# Design review: a minibinder against an NTR domain-containing protein

The starting design is a 77-residue minibinder that lays its first strand along a strand of the target and rests its first helix on a neighbouring hydrophobic surface. The target is an NTR domain-containing protein from Euteleostomi, possibly a single domain of it.

Target sequence: MFPSPVLAGTVITTVTRGGSLHATVSIINIYKEGNLAIQQAGKNMSAKVIVVCKQCPLLRRGLNYIIMGQVGEDGRGKIMPNSFIMMFKTKNQKLLNVLKNKQC

Starting design: DLTLLDVLAKSPNHQGINELNMVSKDGKITMEFIGKKKALEELPEYIKKVFKIFKAEIFKDKDGNYVLKQIVKPLKQ

The two are predicted to dock like this:
Amino acid sequence: MFPSPVLAGTVITTVTRGGSLHATVSIINIYKEGNLAIQQAGKNMSAKVIVVCKQCPLLRRGLNYIIMGQVGEDGRGKIMPNSFIMMFKTKNQKLLNVLKNKQC
Amino acid sequence: DLTLLDVLAKSPNHQGINELNMVSKDGKITMEFIGKKKALEELPEYIKKVFKIFKAEIFKDKDGNYVLKQIVKPLKQ
């Protein structure tokens, strides 16, 4: 049984559909991959994420987030009411190394 | 060794943390966590496991949000 994914990424697109937010997230770092389907085009990695709750923090286009969520049957990231989403800002992306999972 | 994400996940109210801002200055890191007061009040006990904390304060910003500002340096691993 794989652990839930933990990643840092930038939200590239968002679309609200049927009361859920569908986002494409450009991957900055993967801390725990789990069963998350990662799409790769050259150097660029991305993942599809669905936010299923109205009380969850919103994923806004153009912003950076740390995401600890679940993975749905189709490989999309799934943000639940109990998922951890934290926006982050830094002028020096090397500071993201303080978030690094030691096992990677 | 523990990372920041490991210790954040262990904080009981970590879901009350909404935002992290980091700036490097003079060999130290200024970390600003924004979120609910209860979530921020407990954070220093977890952060100290992976960082030396030189200063920590909680205040309300101009919008009424709680902010935990810490000046830290990574502990050696």
């Amino acid at each position: 049984m794989f652990p839930s994914p933990v990643l840092a990424g930038t939200v590239i697109t968002t679309v609200t559909r049927g009361g859920s937010l569908h986002a494409t997230v450009s991957i900055i770092n993967i801390y725990k991959e789990g069963n998350l389907a990662i799409q790769q085009a050259g150097k660029n990695m991305s993942a599809k994420v669905i936010v299923v709750c109205k009380q969850c923090p919103l994923l806004r286009r153009g912003l950076n987030y740390i995401i600890m969520g679940q993975v749905g049957e189709d490989g999309r990231g799934k943000i639940m009411p109990n998922s951890f989403i934290m926006m982050f800002k830094t002028k020096n992306q090397k500071l993201l190394n303080v978030l690094k999972n030691k096992q990677c | 060794d523990l990372t920041l994400l490991d210790v954040l996940a262990k904080s009981p109210n970590h879901q009350g943390i909404n935002e992290l801002n980091m700036v490097s200055k003079d060999g130290k890191i200024t970390m600003e966590f924004i979120g609910k007061k209860k979530a921020l009040e407990e954070l220093p006990e977890y952060i100290k496991k992976v960082f030396k904390i030189f200063k920590a304060e909680i205040f309300k910003d101009k919008d009424g949000n709680y902010v935990l500002k810490q000046i830290v340096k990574p502990l050696k691993q």

Binder Asn18 and Leu20 pair through backbone hydrogen bonds with the target strand at Met87 and Lys89, and binder Glu19 forms a salt bridge with that lysine. Binder Ile17, Leu20 and Phe33 gather around target Met86, while binder Met22, Ser24 and Ile29 meet target Leu95. From the helix, binder Leu5 reaches target Tyr31, Ile66, Met68 and Leu99.

All structures and binding effects described here are computed predictions, not experimental measurements. Each design is made from the best one so far, called the template, and is compared with it.

## D1Y, L4V, Q15Y and N18V

With D1Y, L4V, Q15Y and N18V, predicted affinity falls far below that of the starting design. In the template, binder Leu4 touches target Leu99, binder Gln15 hydrogen-bonds to the backbone of target Asn82, and binder Asn18 pairs with target Met87. The new design cannot be placed reliably on the target, and no single replacement can be blamed.

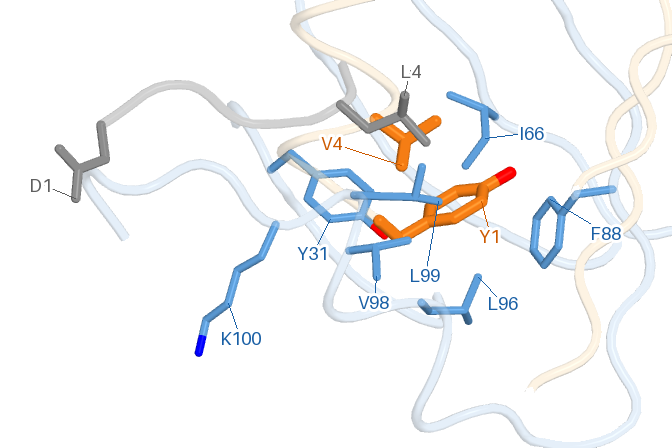
D1Y and L4V laid onto the template's pose near target Tyr31, Ile66 and Leu99, with old side chains gray, new ones orange and target residues blue. The close-ups each come from a single predicted structure, whose polar contacts are dashed; the text follows the consensus of the predictions, so the two can differ.

## L4I and L20Q

Modelling suggests that, upon L4I and L20Q, the binder loses much of its affinity. Binder Leu20 normally lies against target Met86 within the paired strand. A polar glutamine plausibly suits that spot poorly, but no dependable complex emerges, and the helix replacement may contribute.

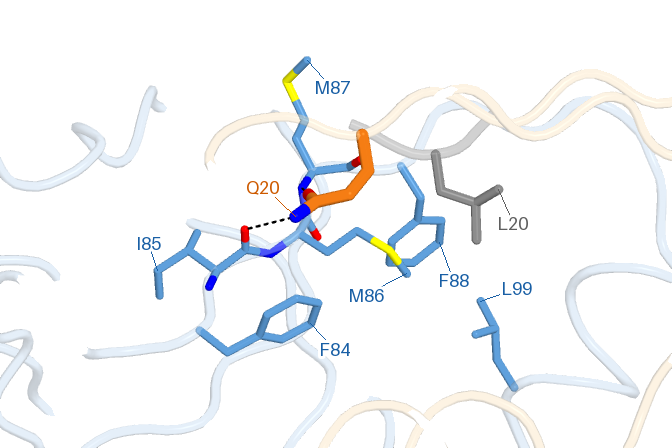
L20Q beside target Met86, Met87 and Phe88.

## L4F, L20A, V23A and F33H

The combination of L4F, L20A, V23A and F33H is predicted to be strongly unfavorable for binding. Binder Leu20 and Phe33 both cover target Met86 in the template, so shrinking one and making the other more polar could strip that cover. The binding mode is uncertain, and the replacements' effects cannot be separated.

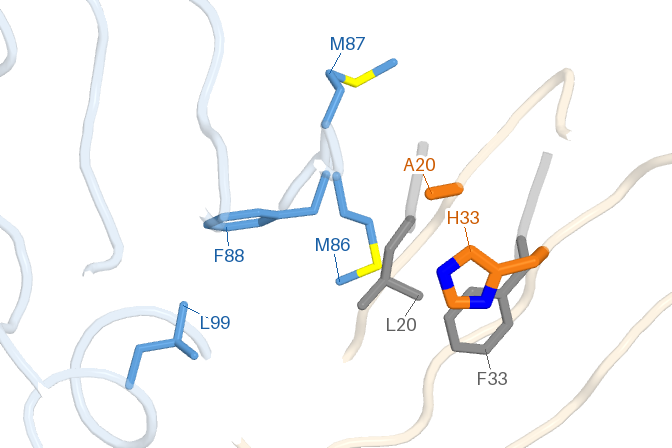
L20A and F33H with target Met86, Met87, Phe88 and Leu99.

## T3Y, I17K, M22D and S24V

Swapping in T3Y, I17K, M22D and S24V is expected to leave a far weaker binder. Charges replace two hydrophobic contacts: binder Ile17 on target Met86, and binder Met22 on target Leu95 and Val98. The cost of burying charge is a possible cause, though there is no trustworthy structure to check.

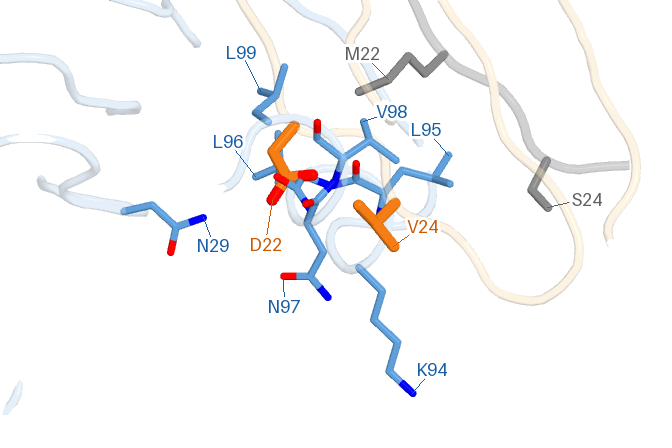
M22D and S24V laid onto the template's pose near target Leu95, Leu96 and Val98.

## M22A

As for M22A alone, the design is predicted to bind more loosely. Binder Met22 rests on target Leu95 and Val98, whereas alanine only grazes them. The backbone hydrogen bond to target Thr90 goes, as does the contact of binder Ile29 with target Leu95. In this pose, the long side chain appears to help hold the target helix against the binder.

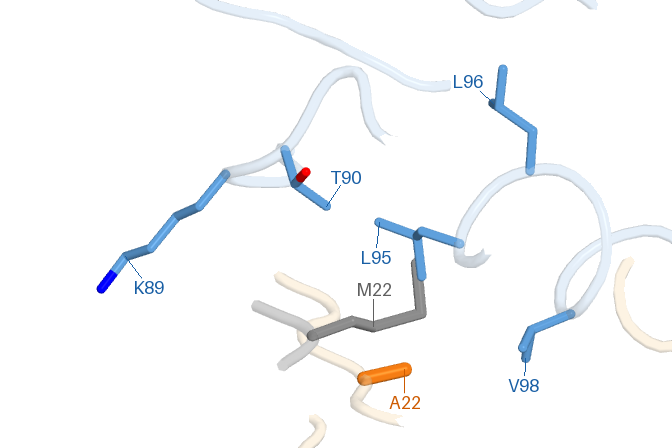
M22A with target Thr90, Leu95 and Val98.

## E19L and M22W

With E19L and M22W, computed affinity is greatly diminished. Leucine cannot keep the salt bridge from binder Glu19 to target Lys89, and tryptophan may be too bulky beside target Leu95. Either could matter, since the design has no well-defined placement.

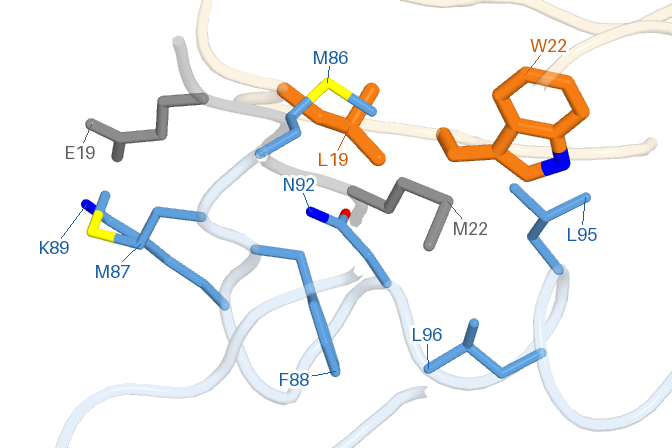
M22W and E19L near target Met87, Lys89 and Leu95.

## A9I

Modelling suggests that the binder gains affinity upon A9I. Binder Ala9, in the first helix, has no steady contact with the target, but isoleucine reaches target Met68. The larger aliphatic side chain probably extends the hydrophobic patch already occupied by binder Leu5. This design replaces the starting one as the template.

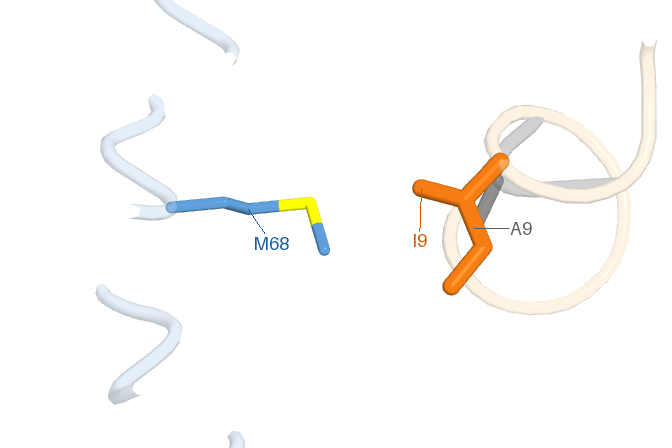
A9I and target Met68.

## N21Q

N21Q is predicted to be about neutral for binding. Either amide lies against target Lys89, so the extra length finds no new partner. Binder Leu4 and Leu5 let go of target Leu99, and binder Gln15 loses its packing against target Asn82, at little apparent cost. The template keeps Asn21.

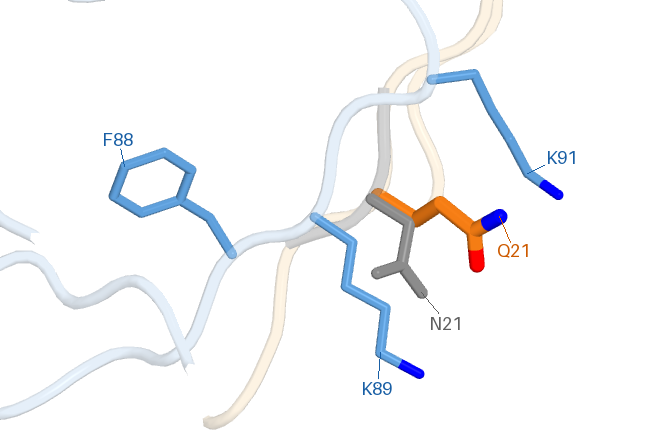
N21Q with target Phe88, Lys89 and Lys91.

## L20P

Swapping in L20P is expected to weaken binding severely. Binder Leu20 both covers target Met86 and pairs with the backbone of target Met87 and Lys89. Proline lacks an amide hydrogen and fits strands poorly, so it probably breaks the pairing. No credible docked arrangement remains.

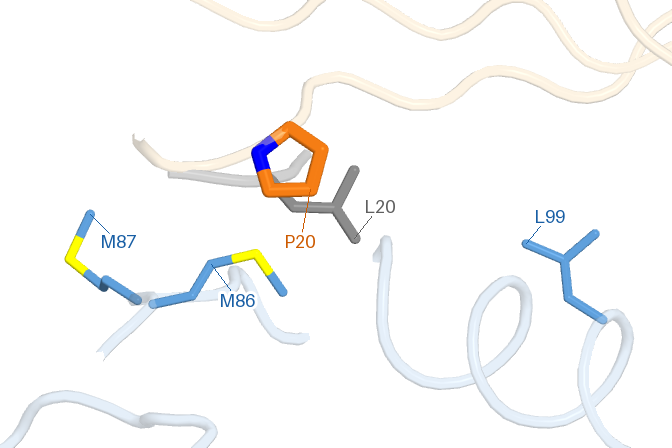
L20P with target Met86, Met87 and Leu99.

## E19L and S24W

Carrying E19L and S24W, the design is predicted to bind far more loosely. The charge facing target Lys89 is again removed, and a large ring replaces the small binder serine next to target Leu95. The complex is too uncertain to show which matters more.

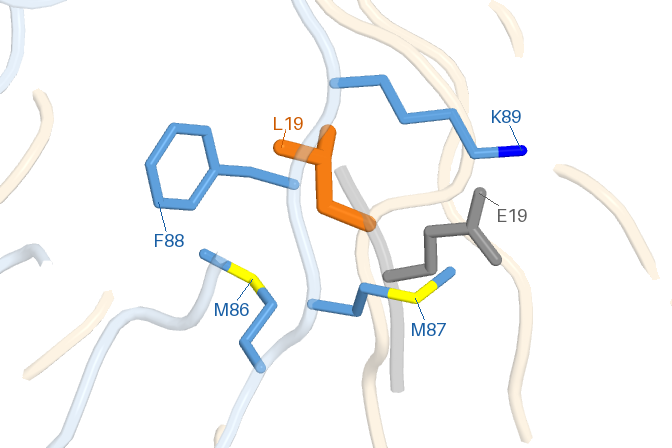
E19L laid onto the template's pose near target Met87 and Lys89.

## D1S, H14K, N18Q and N21D

With D1S, H14K, N18Q and N21D, predicted affinity improves over the template. Where binder Asn21 simply touched target Lys89, Asp21 forms salt bridges with target Lys89 and Lys91. Binder Lys14 keeps the histidine's contact with target Phe84 and adds target Met68. Binder Gln18 preserves the backbone pairing, and Ser1 stays peripheral.

The binder also shifts. Its Ile9 gains target Phe84 and its Met22 makes a backbone hydrogen bond to target Asn92, while its Glu19 gives up the salt bridge to target Lys89. Matching the two lysines with an acid is an attractive explanation, but no replacement is isolated. All four are carried into the new template.

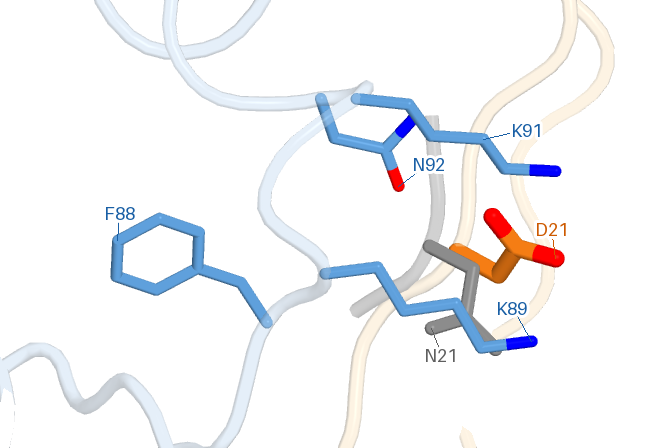
N21D with target Lys89, Lys91 and Asn92.

## S1Q, M22F, S24I and K76W

Modelling suggests that the binder loses affinity upon S1Q, M22F, S24I and K76W. Binder Phe22 spreads over target Thr90, Leu95, Val98 and Leu99, and binder Ile24 settles on target Leu95, while the terminal replacements make little or no contact. However, the pose moves, and the bonds from binder position 22 to target Asn92 and from binder Asp21 to target Lys91 disappear. The added packing may not repay those losses.

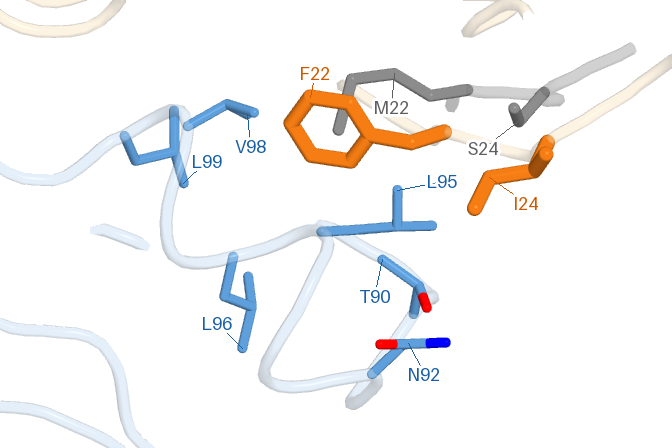
M22F and S24I with target Thr90, Leu95, Val98 and Leu99.

## E19I

E19I is predicted to be highly unfavorable for binding. In this template binder Glu19 lies against target Met87 without a salt bridge, yet isoleucine leaves the design with no convincing pose. The contacts do not explain so large an effect. It does suggest that E19L could have contributed to the earlier losses.

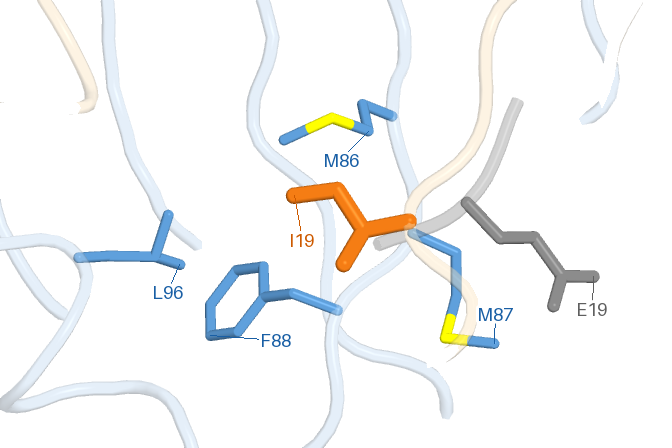
E19I laid onto the template's pose near target Met86, Met87 and Phe88.

## D21W

Swapping in D21W is expected to leave an about equally good binder. Tryptophan gives up both salt bridges and lies across target Met87 and Lys89. The binder shifts, its Leu20 regaining a backbone bond with target Lys89 as its Met22 loses the one to target Asn92. The gains and losses seem to cancel, and the template keeps Asp21.

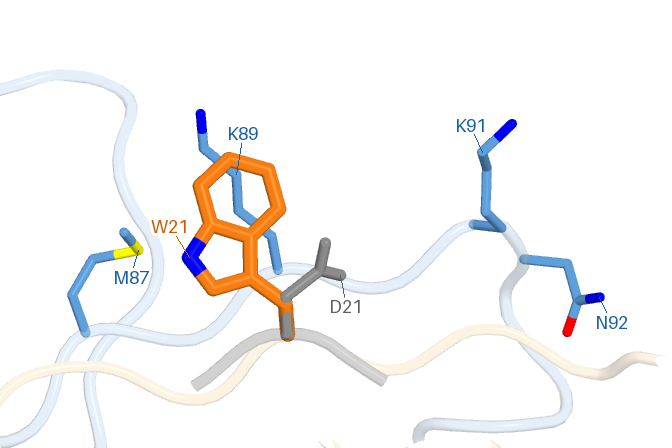
D21W with target Met87, Lys89 and Lys91.

## T3W

As for T3W, the design is predicted to bind much like the template. Binder Thr3 touches target Leu99 and Lys100, while tryptophan touches target Lys100 and Asn101. This loop position probably has room for bulk without rewarding it, and the replacement is not carried forward.

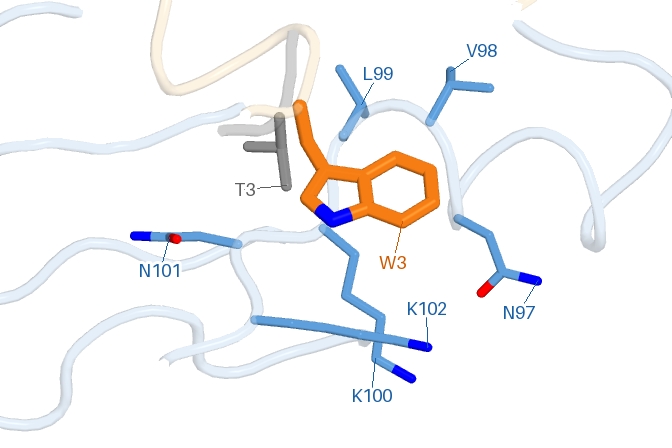
T3W with target Leu99, Lys100 and Asn101.

## M22N

With M22N, computed affinity drops sharply. Binder Asn22 hydrogen-bonds to target Met87, Lys89 and Asn92, but lacks the methionine's contact with target Leu95. In the shifted pose, binder Leu8 leaves target Met86 and binder Ile9 leaves target Phe84. The new polar bonds apparently come at the expense of more valuable hydrophobic packing.

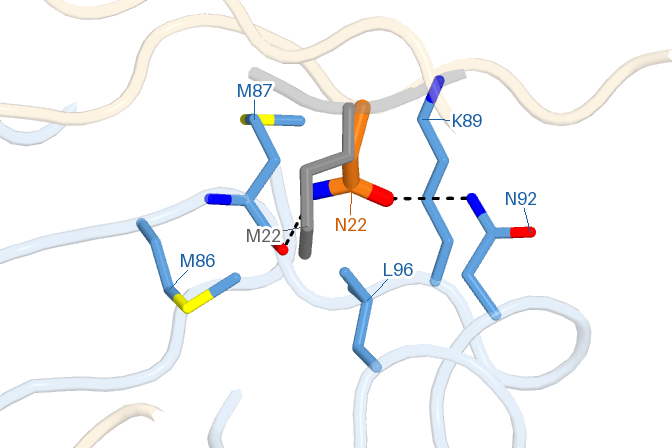
M22N, with the old binder laid onto the new pose, near target Met87, Lys89 and Asn92.

## M22A and A56S

Modelling suggests that, upon M22A and A56S, the binder gains affinity. Binder Ala22 sheds the methionine's packing but keeps the backbone bond to target Asn92. Meanwhile binder Leu4 gains target Leu95, and binder Leu20 gains target Leu96. Binder position 56 has no steady target contact before or after.

M22A alone hurts the starting design, so context may matter: in the shifted pose, the leucines can perhaps take over the methionine's role. An indirect effect of A56S cannot be excluded. Both replacements enter the template.

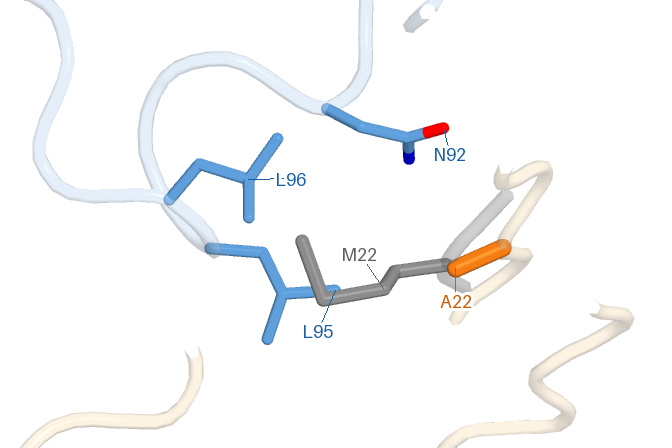
M22A with target Asn92, Leu95 and Leu96.

## K14F

K14F is predicted to be strongly unfavorable for binding. Phenylalanine touches target Met68 and Phe84 just as lysine does, but binder Ile9 and Ile17 both lose target Phe84, and binder Gln15 loses target Asn82. The rigid ring may crowd out its neighbours, and added backbone pairing with target Lys89 does not appear to compensate. The template keeps Lys14.

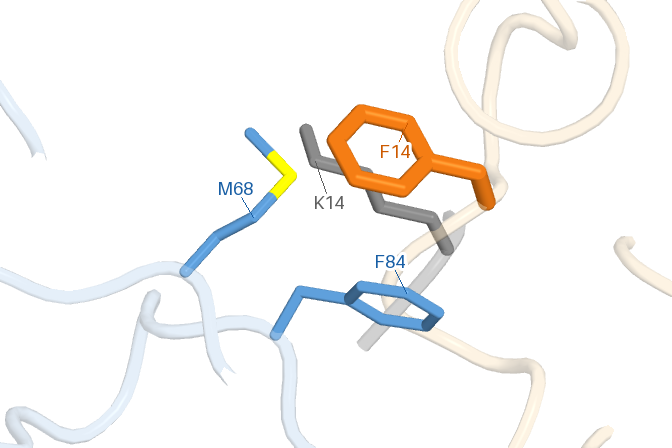
K14F with target Met68 and Phe84.

## The resulting design and what the target wants

The best design overall carries D1S, A9I, H14K, N18Q, N21D, M22A and A56S. It is predicted to bind far better than the starting design, and its interface is modelled with confidence.

Final design: SLTLLDVLIKSPNKQGIQELDAVSKDGKITMEFIGKKKALEELPEYIKKVFKIFKSEIFKDKDGNYVLKQIVKPLKQ

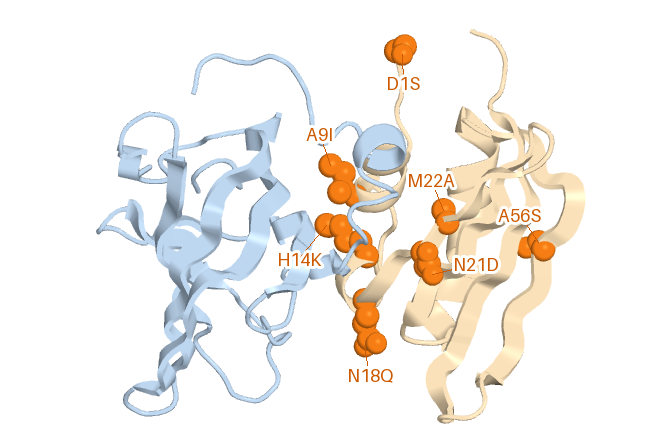
The whole final complex, with the target pale blue, the binder pale orange and side chains that differ from the start as orange spheres.

The predictions favor a binder strand paired with target Met87 through positions 18 and 20, flanked by hydrophobic packing. Binder Leu8, Ile17 and Leu20 cover target Met86, and binder Leu5 sits on target Tyr31 and Ile66. Binder Leu4, Met31 and Phe51 meet target Leu95. At target Met68 and Phe84, the favored partners are binder Ile9, the only gain traced to a single replacement, and a flexible lysine at position 14.

Along the binder strand, the predictions favor keeping Glu19, for reasons the contacts leave open. Position 21 can face the target's lysines with aspartate, although tryptophan does about as well. Position 22 depends on its surroundings, with methionine preferred in the starting design and alanine, alongside Ser56, in the final one.

The replacements to avoid most clearly, by prediction, are proline at binder position 20, isoleucine at 19, asparagine at 22 and phenylalanine at 14. Leucine at 19, aromatic rings at 22 and other departures from Leu4 or Leu20 are also suspect, though seen only in combinations. A new contact seems worth having only when the strand pairing and the hydrophobic core of the interface survive it.